Designing a minibinder for a MOSC domain protein

The target is a MOSC domain-containing protein from a Verrucomicrobiota bacterium.

Target sequence: MSQELVGRVVSLHLHPAKPGTPSKPVDFVDVVAGKGIEGEPRYFGRISQATGQPGRRQISLIEREQIAAHAASLGLEIIPPGAVRANIETHGIDLIAWVGQQIEIGGAVLLLAEPRTPCEKMEAVCKGLRERMQNNRQGVMAQVVHSGRIRVNDPIKLVKAARPA

Starting binder: GEEEILEAAREVMEEEEVKKRLRGMNYEERVLFLEKLLIKVIKKFIPDPDPEEHKREYIRGFAVMEAAVEEQ

Structure prediction before any mutation:
């Protein structure tokens, strides 16, 4: 007997144009098929030189559950929204387990393309965080398949899991 | 194990101090407050949790807490 998992968007963030400053929280984003988030300075509209196709890394997502486990292991009360520099933070969905699948959020559809890898900026959040985020412990990168608007508190559904046989 | 964690999460949500705090919170404040509570609950049973090995406990723990809020 399957259980329906309904994830939700908890927070949305844009990277700053100026390196070294915090990500900006926003109430919604508009995502454009093949390009990413409008107004996001990273990856928007990027074309892969290896394939000539849109880059697979257009939007970053991470489960707040992963962030909570990292905070607990590091002795932190919390790692605040936006600190790990993902565009979309979620509850209730196992993003890593669904790499290769499509999800629907609001009017948008995303392909969960690959696990995200940590960068050195994670050490500014907490010493040791970058190492703990290795091996698929920093969420996923996605491509926009269908344009739409994503808002805080939007439900997240698996597109292929919702199709009847 | 998992069932002990979920029971502890349910018990925390029944505390009058927790209910009182939640009544004044918007969505974003509530999510962060519940996350802090869940971290404390899970740490009692799993001192060094791994987000892949123990992700189900976090996912289900958040779901239990959110369901309790919605039932209030």
């Amino acid at each position: 007997m399957s259980q329906e998992l309904v994830g939700r968007v908890v927070s949305l963030h844009l990277h700053p144009a100026k390196p070294g400053t915090p990500s900006k929280p926003v109430d919604f984003v508009d995502v454009v098929a093949g390009k990413g988030i409008e107004g996001e300075p990273r990856y928007f509209g990027r074309i892969s030189q290896a394939t000539g196709q849109p880059g697979r890394r257009q939007i970053s997502l991470i489960e707040r559950e992963q962030i909570a486990a990292h905070a607990a292991s590091l002795g932190l009360e919390i790692i605040p929204p936006g600190a790990v520099r993902a565009n979309i933070e979620t509850h209730g969905i196992d993003l890593i387990a669904w790499v290769g699948q499509q999800i629907e959020i609001g009017g948008a559809v995303l392909l969960l393309a690959e696990p995200r890898t940590p960068c050195e900026k994670m050490e500014a959040v907490c010493k040791g965080l970058r190492e703990r985020m290795q091996n698929n412990r920093q969420g996923v990168m996605a491509q926009v398949v269908h344009s739409g608007r994503i808002r805080v508190n939007d439900p997240i559904k698996l597109v292929k899991a919702a199709r009847p046989a | 194990g998992e069932e002990e964690i979920l029971e502890a999460a349910r018990e925390v949500m029944e505390e009058e101090e927790v209910k009182k705090r939640l009544r004044g919170m918007n969505y974003e404040e509530r999510v962060l407050f519940l996350e802090k509570l869940l971290i404390k609950v899970i740490k009692k049973f799993i001192p060094d949790p791994d987000p892949e090995e123990h992700k189900r406990e976090y996912i289900r723990g958040f779901a239990v807490m959110e369901a309790a809020v919605e039932e209030q």

All structures and binding effects here are computed, and none has been measured.

1. Problem: The starting binder is the first working design. Its Val31 touches target Val10, Glu52 meets target Gln66 and Arg137, and Tyr58 lies against target Glu65, Ala68 and Ala69. Do Val31Ile, Glu52Asp and Tyr58Phe leave binding better or worse? Solution: Much worse, by prediction. No reliable bound arrangement emerges to explain why, and the mutations are dropped.

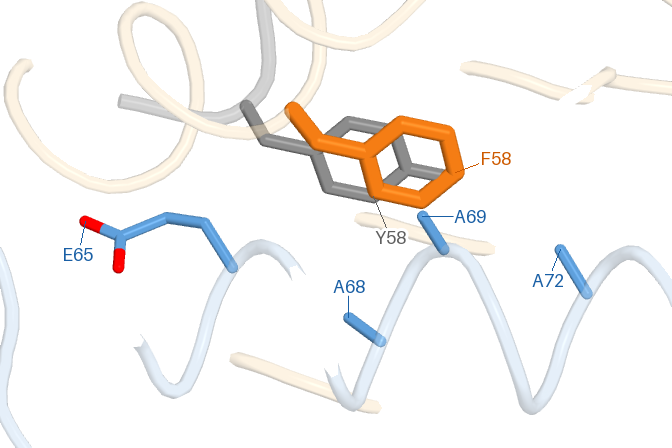
Tyr58Phe near target Glu65, Ala68, Ala69 and Ala72, with the old side chain gray, the new one orange and target residues blue. In every panel, a dashed line is a polar contact in that particular model; the text goes by what most predictions agree on, which may be fewer bonds.

2. Problem: Binder Lys43 hydrogen-bonds to target Ala72's backbone, Asp48 bonds with target Ser73 and Arg132, and Phe62 touches target Glu65 and His91. Would Lys43Gln, Asp48Arg and Phe62Glu hurt binding? Solution: Yes, they are predicted to hurt badly, leaving the binder's placement uncertain. Repulsion from target Arg132 and Glu65 may contribute.

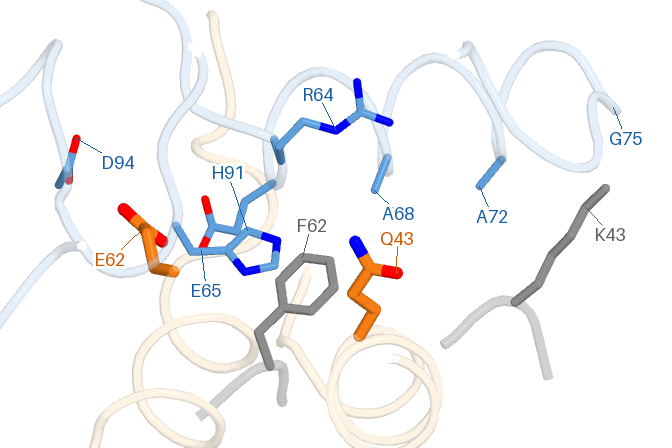
Phe62Glu and Lys43Gln, overlaid on the working design's pose, near target Glu65, Ala72 and His91.

3. Problem: Binder Glu3 and Ile5 make no lasting target contact, while Asp48 forms a salt bridge with target Arg132. Determine whether binding rises after Glu3Arg, Ile5Val and Asp48Asn. Solution: No, predicted binding stays flat, and the working design stands. Asn48 loses the bonds to target Ser73 and Arg132, so these seem dispensable, although binder Glu35 may compensate by bonding to target His91.

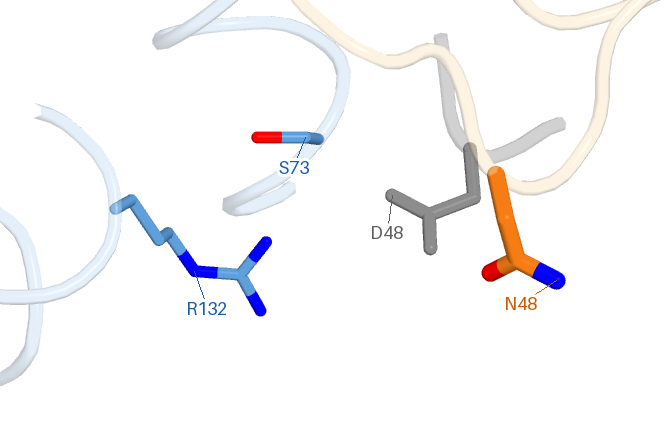
Asp48Asn with target Ser73 and Arg132.

4. Problem: Binder Tyr27 rests on target Asn153, and Lys43 on target Ala72. Does the Tyr27Thr, Lys43Ser variant hold on more tightly? Solution: Seemingly not; its predicted grip loosens sharply. The model cannot place it with confidence, perhaps because the shorter side chains fall short of their partners.

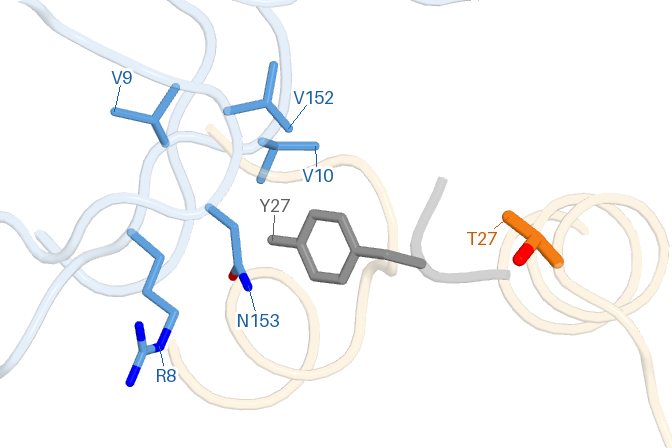
Tyr27Thr, overlaid on the working design's pose, near target Arg8, Val10 and Asn153.

5. Problem: Binder Asp50 pairs with target Arg137, Pro51 nestles among target Gln66, Ala69, His70 and Arg137, and Tyr58 covers target Ala68 and Ala69. Is binding better or worse with Asp50Val, Pro51Asp and Tyr58Arg? Solution: Far worse in the model, with no dependable complex. Losing a salt bridge, a rigid proline and an aromatic ring could each matter.

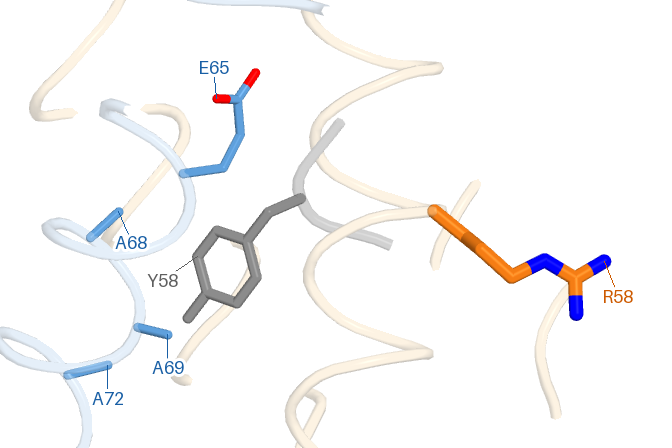
Tyr58Arg, overlaid on the working design's pose, near target Glu65, Ala68, Ala69 and Ala72.

6. Problem: Binder Tyr27 and Val31 touch target Asn153 and Val10, respectively. Would Tyr27Trp and Val31Trp hurt binding? Solution: Yes, a large loss is predicted. The binder finds no clear seat, possibly because two tryptophans overcrowd these target strands.

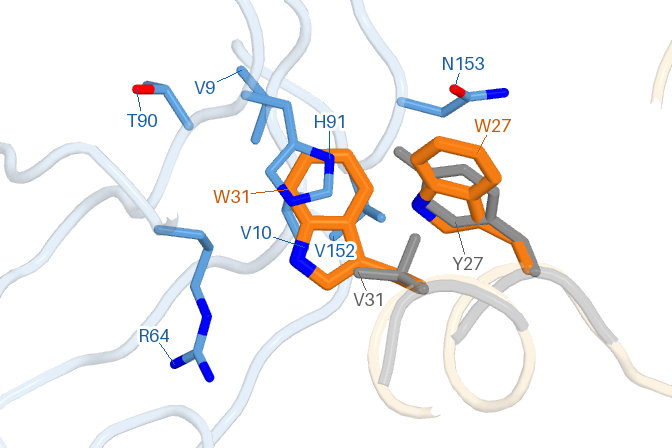
Tyr27Trp and Val31Trp, overlaid on the working design's pose, near target Val10, His91 and Asn153.

7. Problem: Binder Ile39 contacts target Ala68 and Ala72, Tyr58 lies on the same target helix, and Phe62 meets target Glu65 and His91. Determine whether binding rises after Ile39Tyr, Tyr58Phe and Phe62Gln. Solution: No, it is predicted to fall steeply, and the docking is unresolved. Tyr39 may be too bulky, though nothing isolates it.

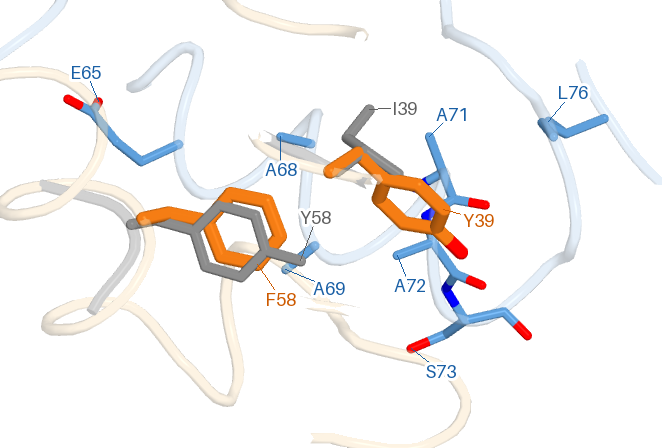
Ile39Tyr and Tyr58Phe, overlaid on the working design's pose, near target Ala68, Ala69 and Ala72.

8. Problem: Binder Glu52 hydrogen-bonds to target Gln66, Tyr58 touches target Glu65, Ala68 and Ala69, and Ile59 touches target Glu65, Gly92 and Asp94. Does the Glu52Asp, Tyr58Phe, Ile59Met variant hold on more tightly? Solution: Seemingly yes; a large gain is predicted, and this becomes the working design. Asp52 forms a salt bridge with target Arg137, Phe58 covers target Ala68, Ala69 and Ala72, and flexible Met59 also reaches target Ile93. Better nonpolar fit and charge pairing plausibly help. Design 1 shares the first two mutations, so their effect appears to depend on the residues at 31 and 59.

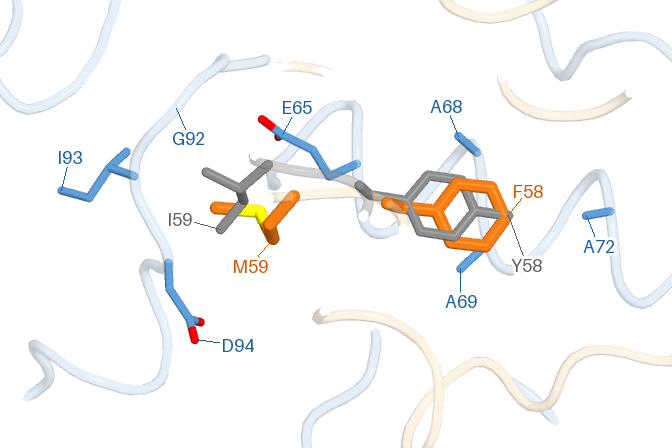
Ile59Met and Tyr58Phe with target Ala68, Ala69, Ala72, Gly92 and Ile93.

9. Problem: Binder Val31 now touches target Val10 and His91, while Glu35 pairs with target Arg64 and contacts target Ala68 and Ile78. Do Val31Ile and Glu35His leave binding better or worse? Solution: Neither; predicted binding is about equal, and they are not kept. Ile31 retains target Val10, and His35 leans on target Arg64 and Ala68 without a salt bridge. New hydrogen bonds from binder Tyr27 to target Val9 and His91 may offset that loss.

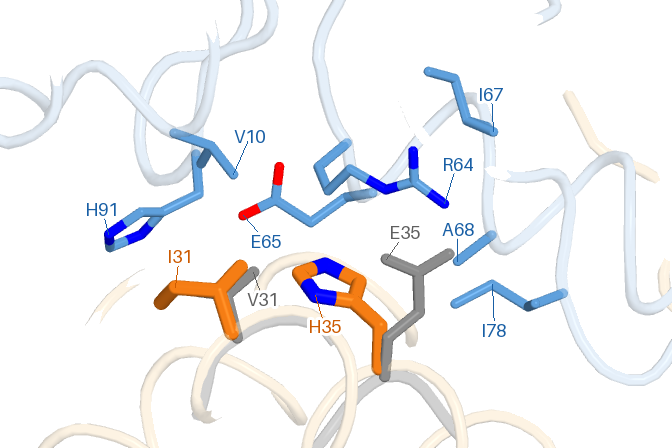
Glu35His and Val31Ile with target Val10, Arg64, Ala68 and His91.

10. Problem: Binder Glu3 makes no steady contact, Val31 meets target Val10 and His91, and Ile39 covers target Ala68 and Ala72. Would Glu3Arg, Val31Ile and Ile39Ala hurt binding? Solution: Yes, severely, according to the model, which finds no convincing complex. The first two are tolerated in designs 3 and 9, so suspicion falls on Ala39, probably too small to cover the alanines. Val31Ile is not cleared, however, given design 1.

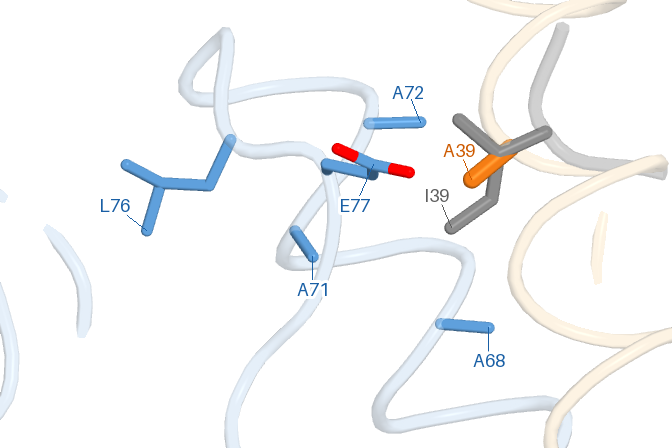
Ile39Ala with target Ala68, Ala71 and Ala72.

11. Problem: Binder Asp52 pairs with target Arg137, and Met59 lies along target Glu65, Gly92, Ile93 and Asp94. Determine whether binding rises after Asp52Tyr and Met59Phe. Solution: No, computed binding stays level, and the working design is unchanged. Tyr52 touches target Arg137 without a salt bridge, and Phe59 trades target Gly92 for Glu63. Both sites seem to have room for a ring.

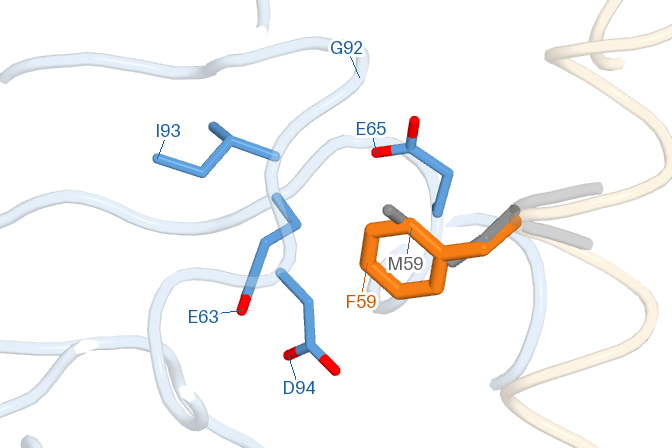
Met59Phe with target Glu63, Glu65, Gly92, Ile93 and Asp94.

12. Problem: Binder Leu34 has no steady target partner, Glu35 pairs with target Arg64, and Phe62 touches target Glu65, Ala68 and His91. Does the Leu34Arg, Glu35His, Phe62Ser variant hold on more tightly? Solution: Seemingly not; its modelled grip is far looser. His35 gives up the salt bridge, Ser62 hydrogen-bonds to target Glu65 and His91, and Arg34 has no lasting target contact. These contacts do not settle the cause, though arginine might disturb the binder's own packing.

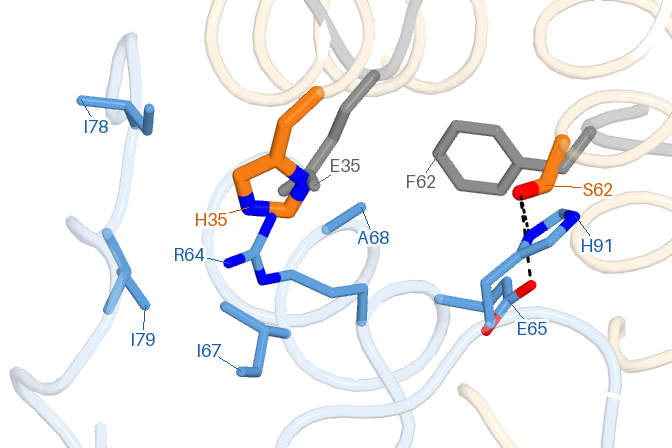
Glu35His and Phe62Ser with target Arg64, Glu65, Ala68 and His91.

13. Problem: Binder Tyr27 spans target Arg8, Val10 and Asn153, while Ile39 and Phe58 share target Ala68 and Ala72. Is binding better or worse with Tyr27Glu, Ile39Thr and Phe58Tyr? Solution: It is expected to be much worse. Glu27 keeps only target Arg8, through a salt bridge, Thr39 loses target Ala68, and Tyr58 shifts from target Ala72 toward Glu65. One new charge pair apparently cannot replace the lost packing.

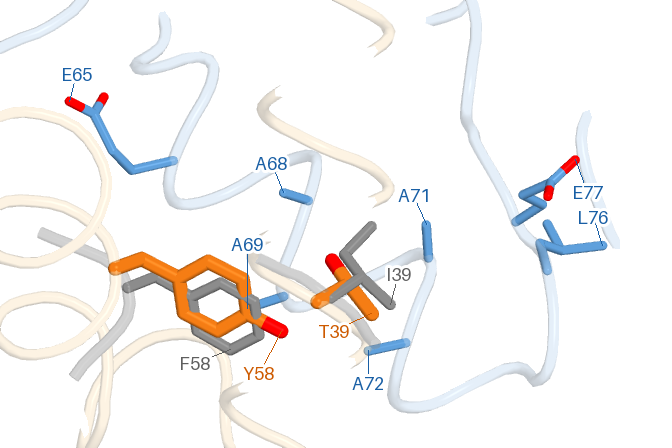
Phe58Tyr and Ile39Thr with target Glu65, Ala68, Ala69 and Ala72.

14. Problem: Binder Leu32 touches target Ile78 and Pro81, Lys36 pairs with target Glu77 and touches Ile78, and Lys43 bonds to target Ala72's backbone. Would Leu32Phe, Lys36Tyr and Lys43Thr hurt binding? Solution: Yes, they are predicted to hurt greatly. Phe32 adds target Val10 and Arg64, but Tyr36 loses the salt bridge and target Ile78, and Thr43 loses the hydrogen bond. Those losses, or crowding by the rings, may be responsible.

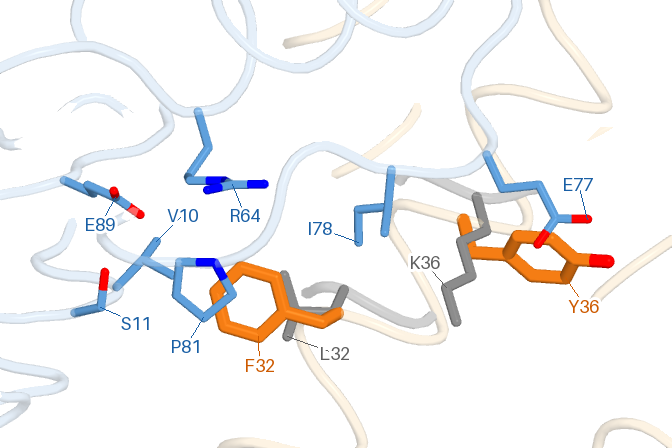
Leu32Phe and Lys36Tyr with target Val10, Arg64, Glu77, Ile78 and Pro81.

15. Problem: Binder Tyr27 covers target Arg8, Val10 and Asn153, and Glu28 touches target Val152. Determine whether binding rises after Tyr27Gln and Glu28Asp. Solution: No, it drops far in the prediction. Gln27 only grazes target Asn153, and Asp28 has no steady partner. Losing the broad ring is a likely cause.

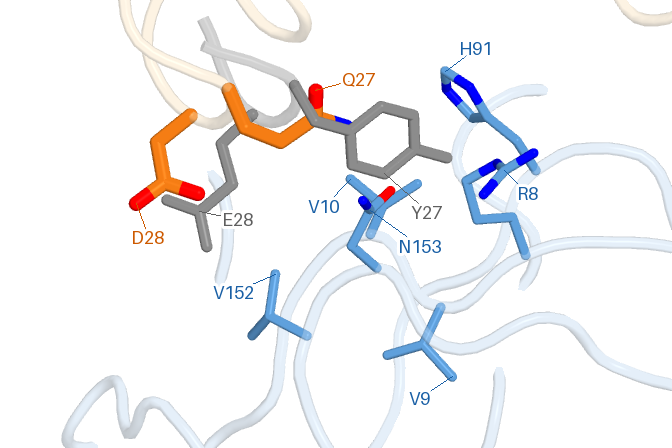
Tyr27Gln and Glu28Asp with target Arg8, Val10, Val152 and Asn153.

16. Problem: Binder Val31 sits against target Val10 and His91, while Pro51 touches target Ala69, His70 and Ser73. Does the Val31Tyr, Pro51Ala variant hold on more tightly? Solution: Seemingly not; predicted binding is far weaker, with no trustworthy placement. Tyrosine may overfill its site, and alanine may loosen the binder's loop.

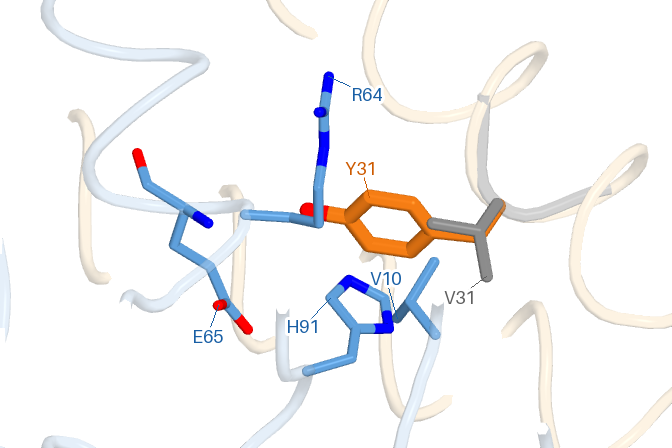
Val31Tyr, overlaid on the working design's pose, near target Val10, Arg64 and His91.

17. Problem: Binder Tyr27 lies over target Arg8, Val10 and Asn153, and Phe58 over target Ala68, Ala69 and Ala72. Do Tyr27Glu and Phe58His leave binding better or worse? Solution: Much worse, as computed, and the bound geometry is uncertain. More polar side chains probably suit these largely nonpolar contacts poorly.

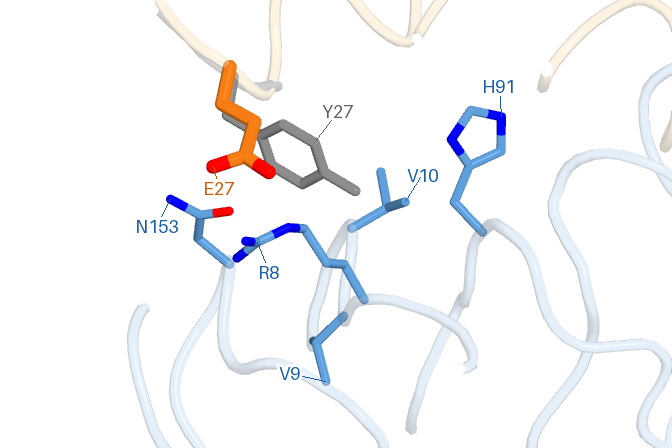
Tyr27Glu, overlaid on the working design's pose, near target Arg8, Val10 and Asn153.

18. Problem: Binder Glu35 pairs with target Arg64, and Phe62 contacts target Glu65, Ala68 and His91. Would Glu35Met and Phe62Met hurt binding? Solution: Yes, a heavy loss is predicted, without a well-defined complex. Methionine may leave target Arg64 short of a polar partner, though the two mutations cannot be separated.

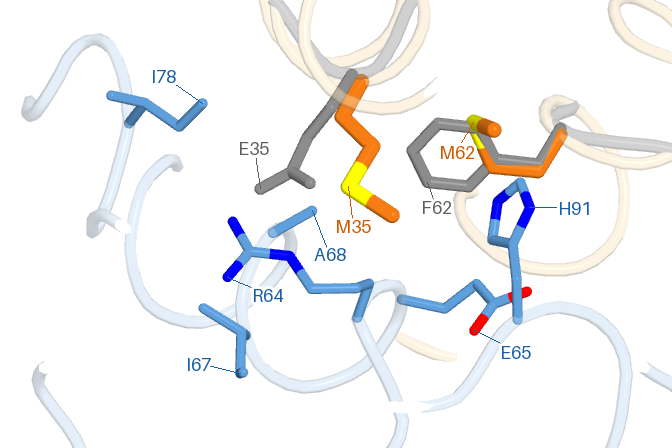
Glu35Met and Phe62Met, overlaid on the working design's pose, near target Arg64, Glu65 and His91.

19. Problem: Binder Glu28 touches target Val152, and Phe62 rests on target Glu65, Ala68 and His91. Determine whether binding rises after Glu28Ala and Phe62Ser. Solution: Yes, it is predicted to rise, and this becomes the working design. Both new residues only brush the target, but binder Leu32, His54 and Lys55 gain contacts with target Arg64, Ala69 and Glu65, respectively. Smaller side chains may let the helices settle, and Ala28 removes a charge that starts out near target Asp27. Serine at 62 is thus unlikely to explain design 12 by itself.

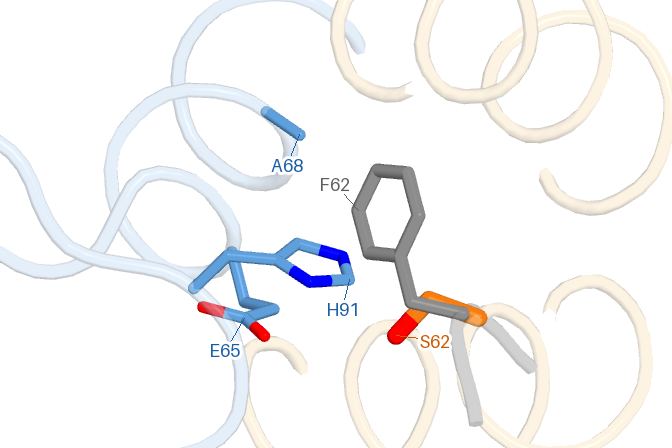
Phe62Ser with target Glu65, Ala68 and His91.

Design 19 is the best overall, predicted to bind far better than the start. It carries Glu28Ala, Glu52Asp, Tyr58Phe, Ile59Met and Phe62Ser.

Final binder: GEEEILEAAREVMEEEEVKKRLRGMNYAERVLFLEKLLIKVIKKFIPDPDPDEHKREFMRGSAVMEAAVEEQ

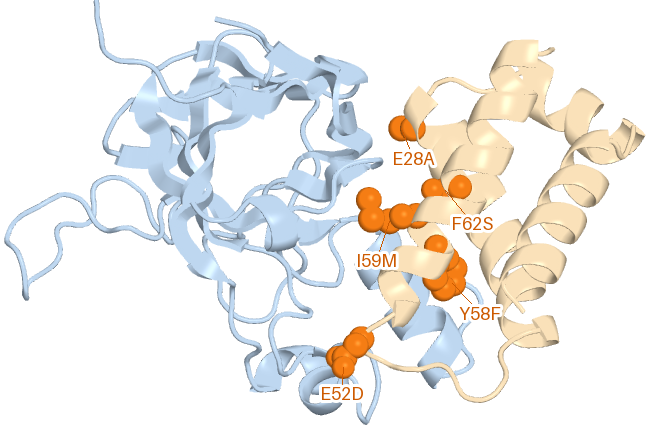
The final complex, with the target pale blue, the binder pale orange and the mutated side chains as orange spheres.

The predictions favor a nonpolar cover for target Ala68, Ala69 and Ala72, supplied by binder Ile39 and Phe58. They also favor Tyr27 over target Arg8, Val10 and Asn153, a compact residue at binder position 31, Leu32 against target Ile78 and Pro81, and methionine or perhaps phenylalanine at 59, reaching target Ile93.

Around this core, the favored binder pairs Glu35 with target Arg64, Asp52 with target Arg137, and Lys55 with target Glu63 and Asp94, although the first two salt bridges appear replaceable. It retains Lys36, Lys43 and Pro51, and has small residues at 28 and 62.

The predictions argue against replacing binder Tyr27, placing large rings at 31 or 39, shrinking Ile39, or making position 58 more polar. Because every design combines mutations, each of these preferences remains an inference.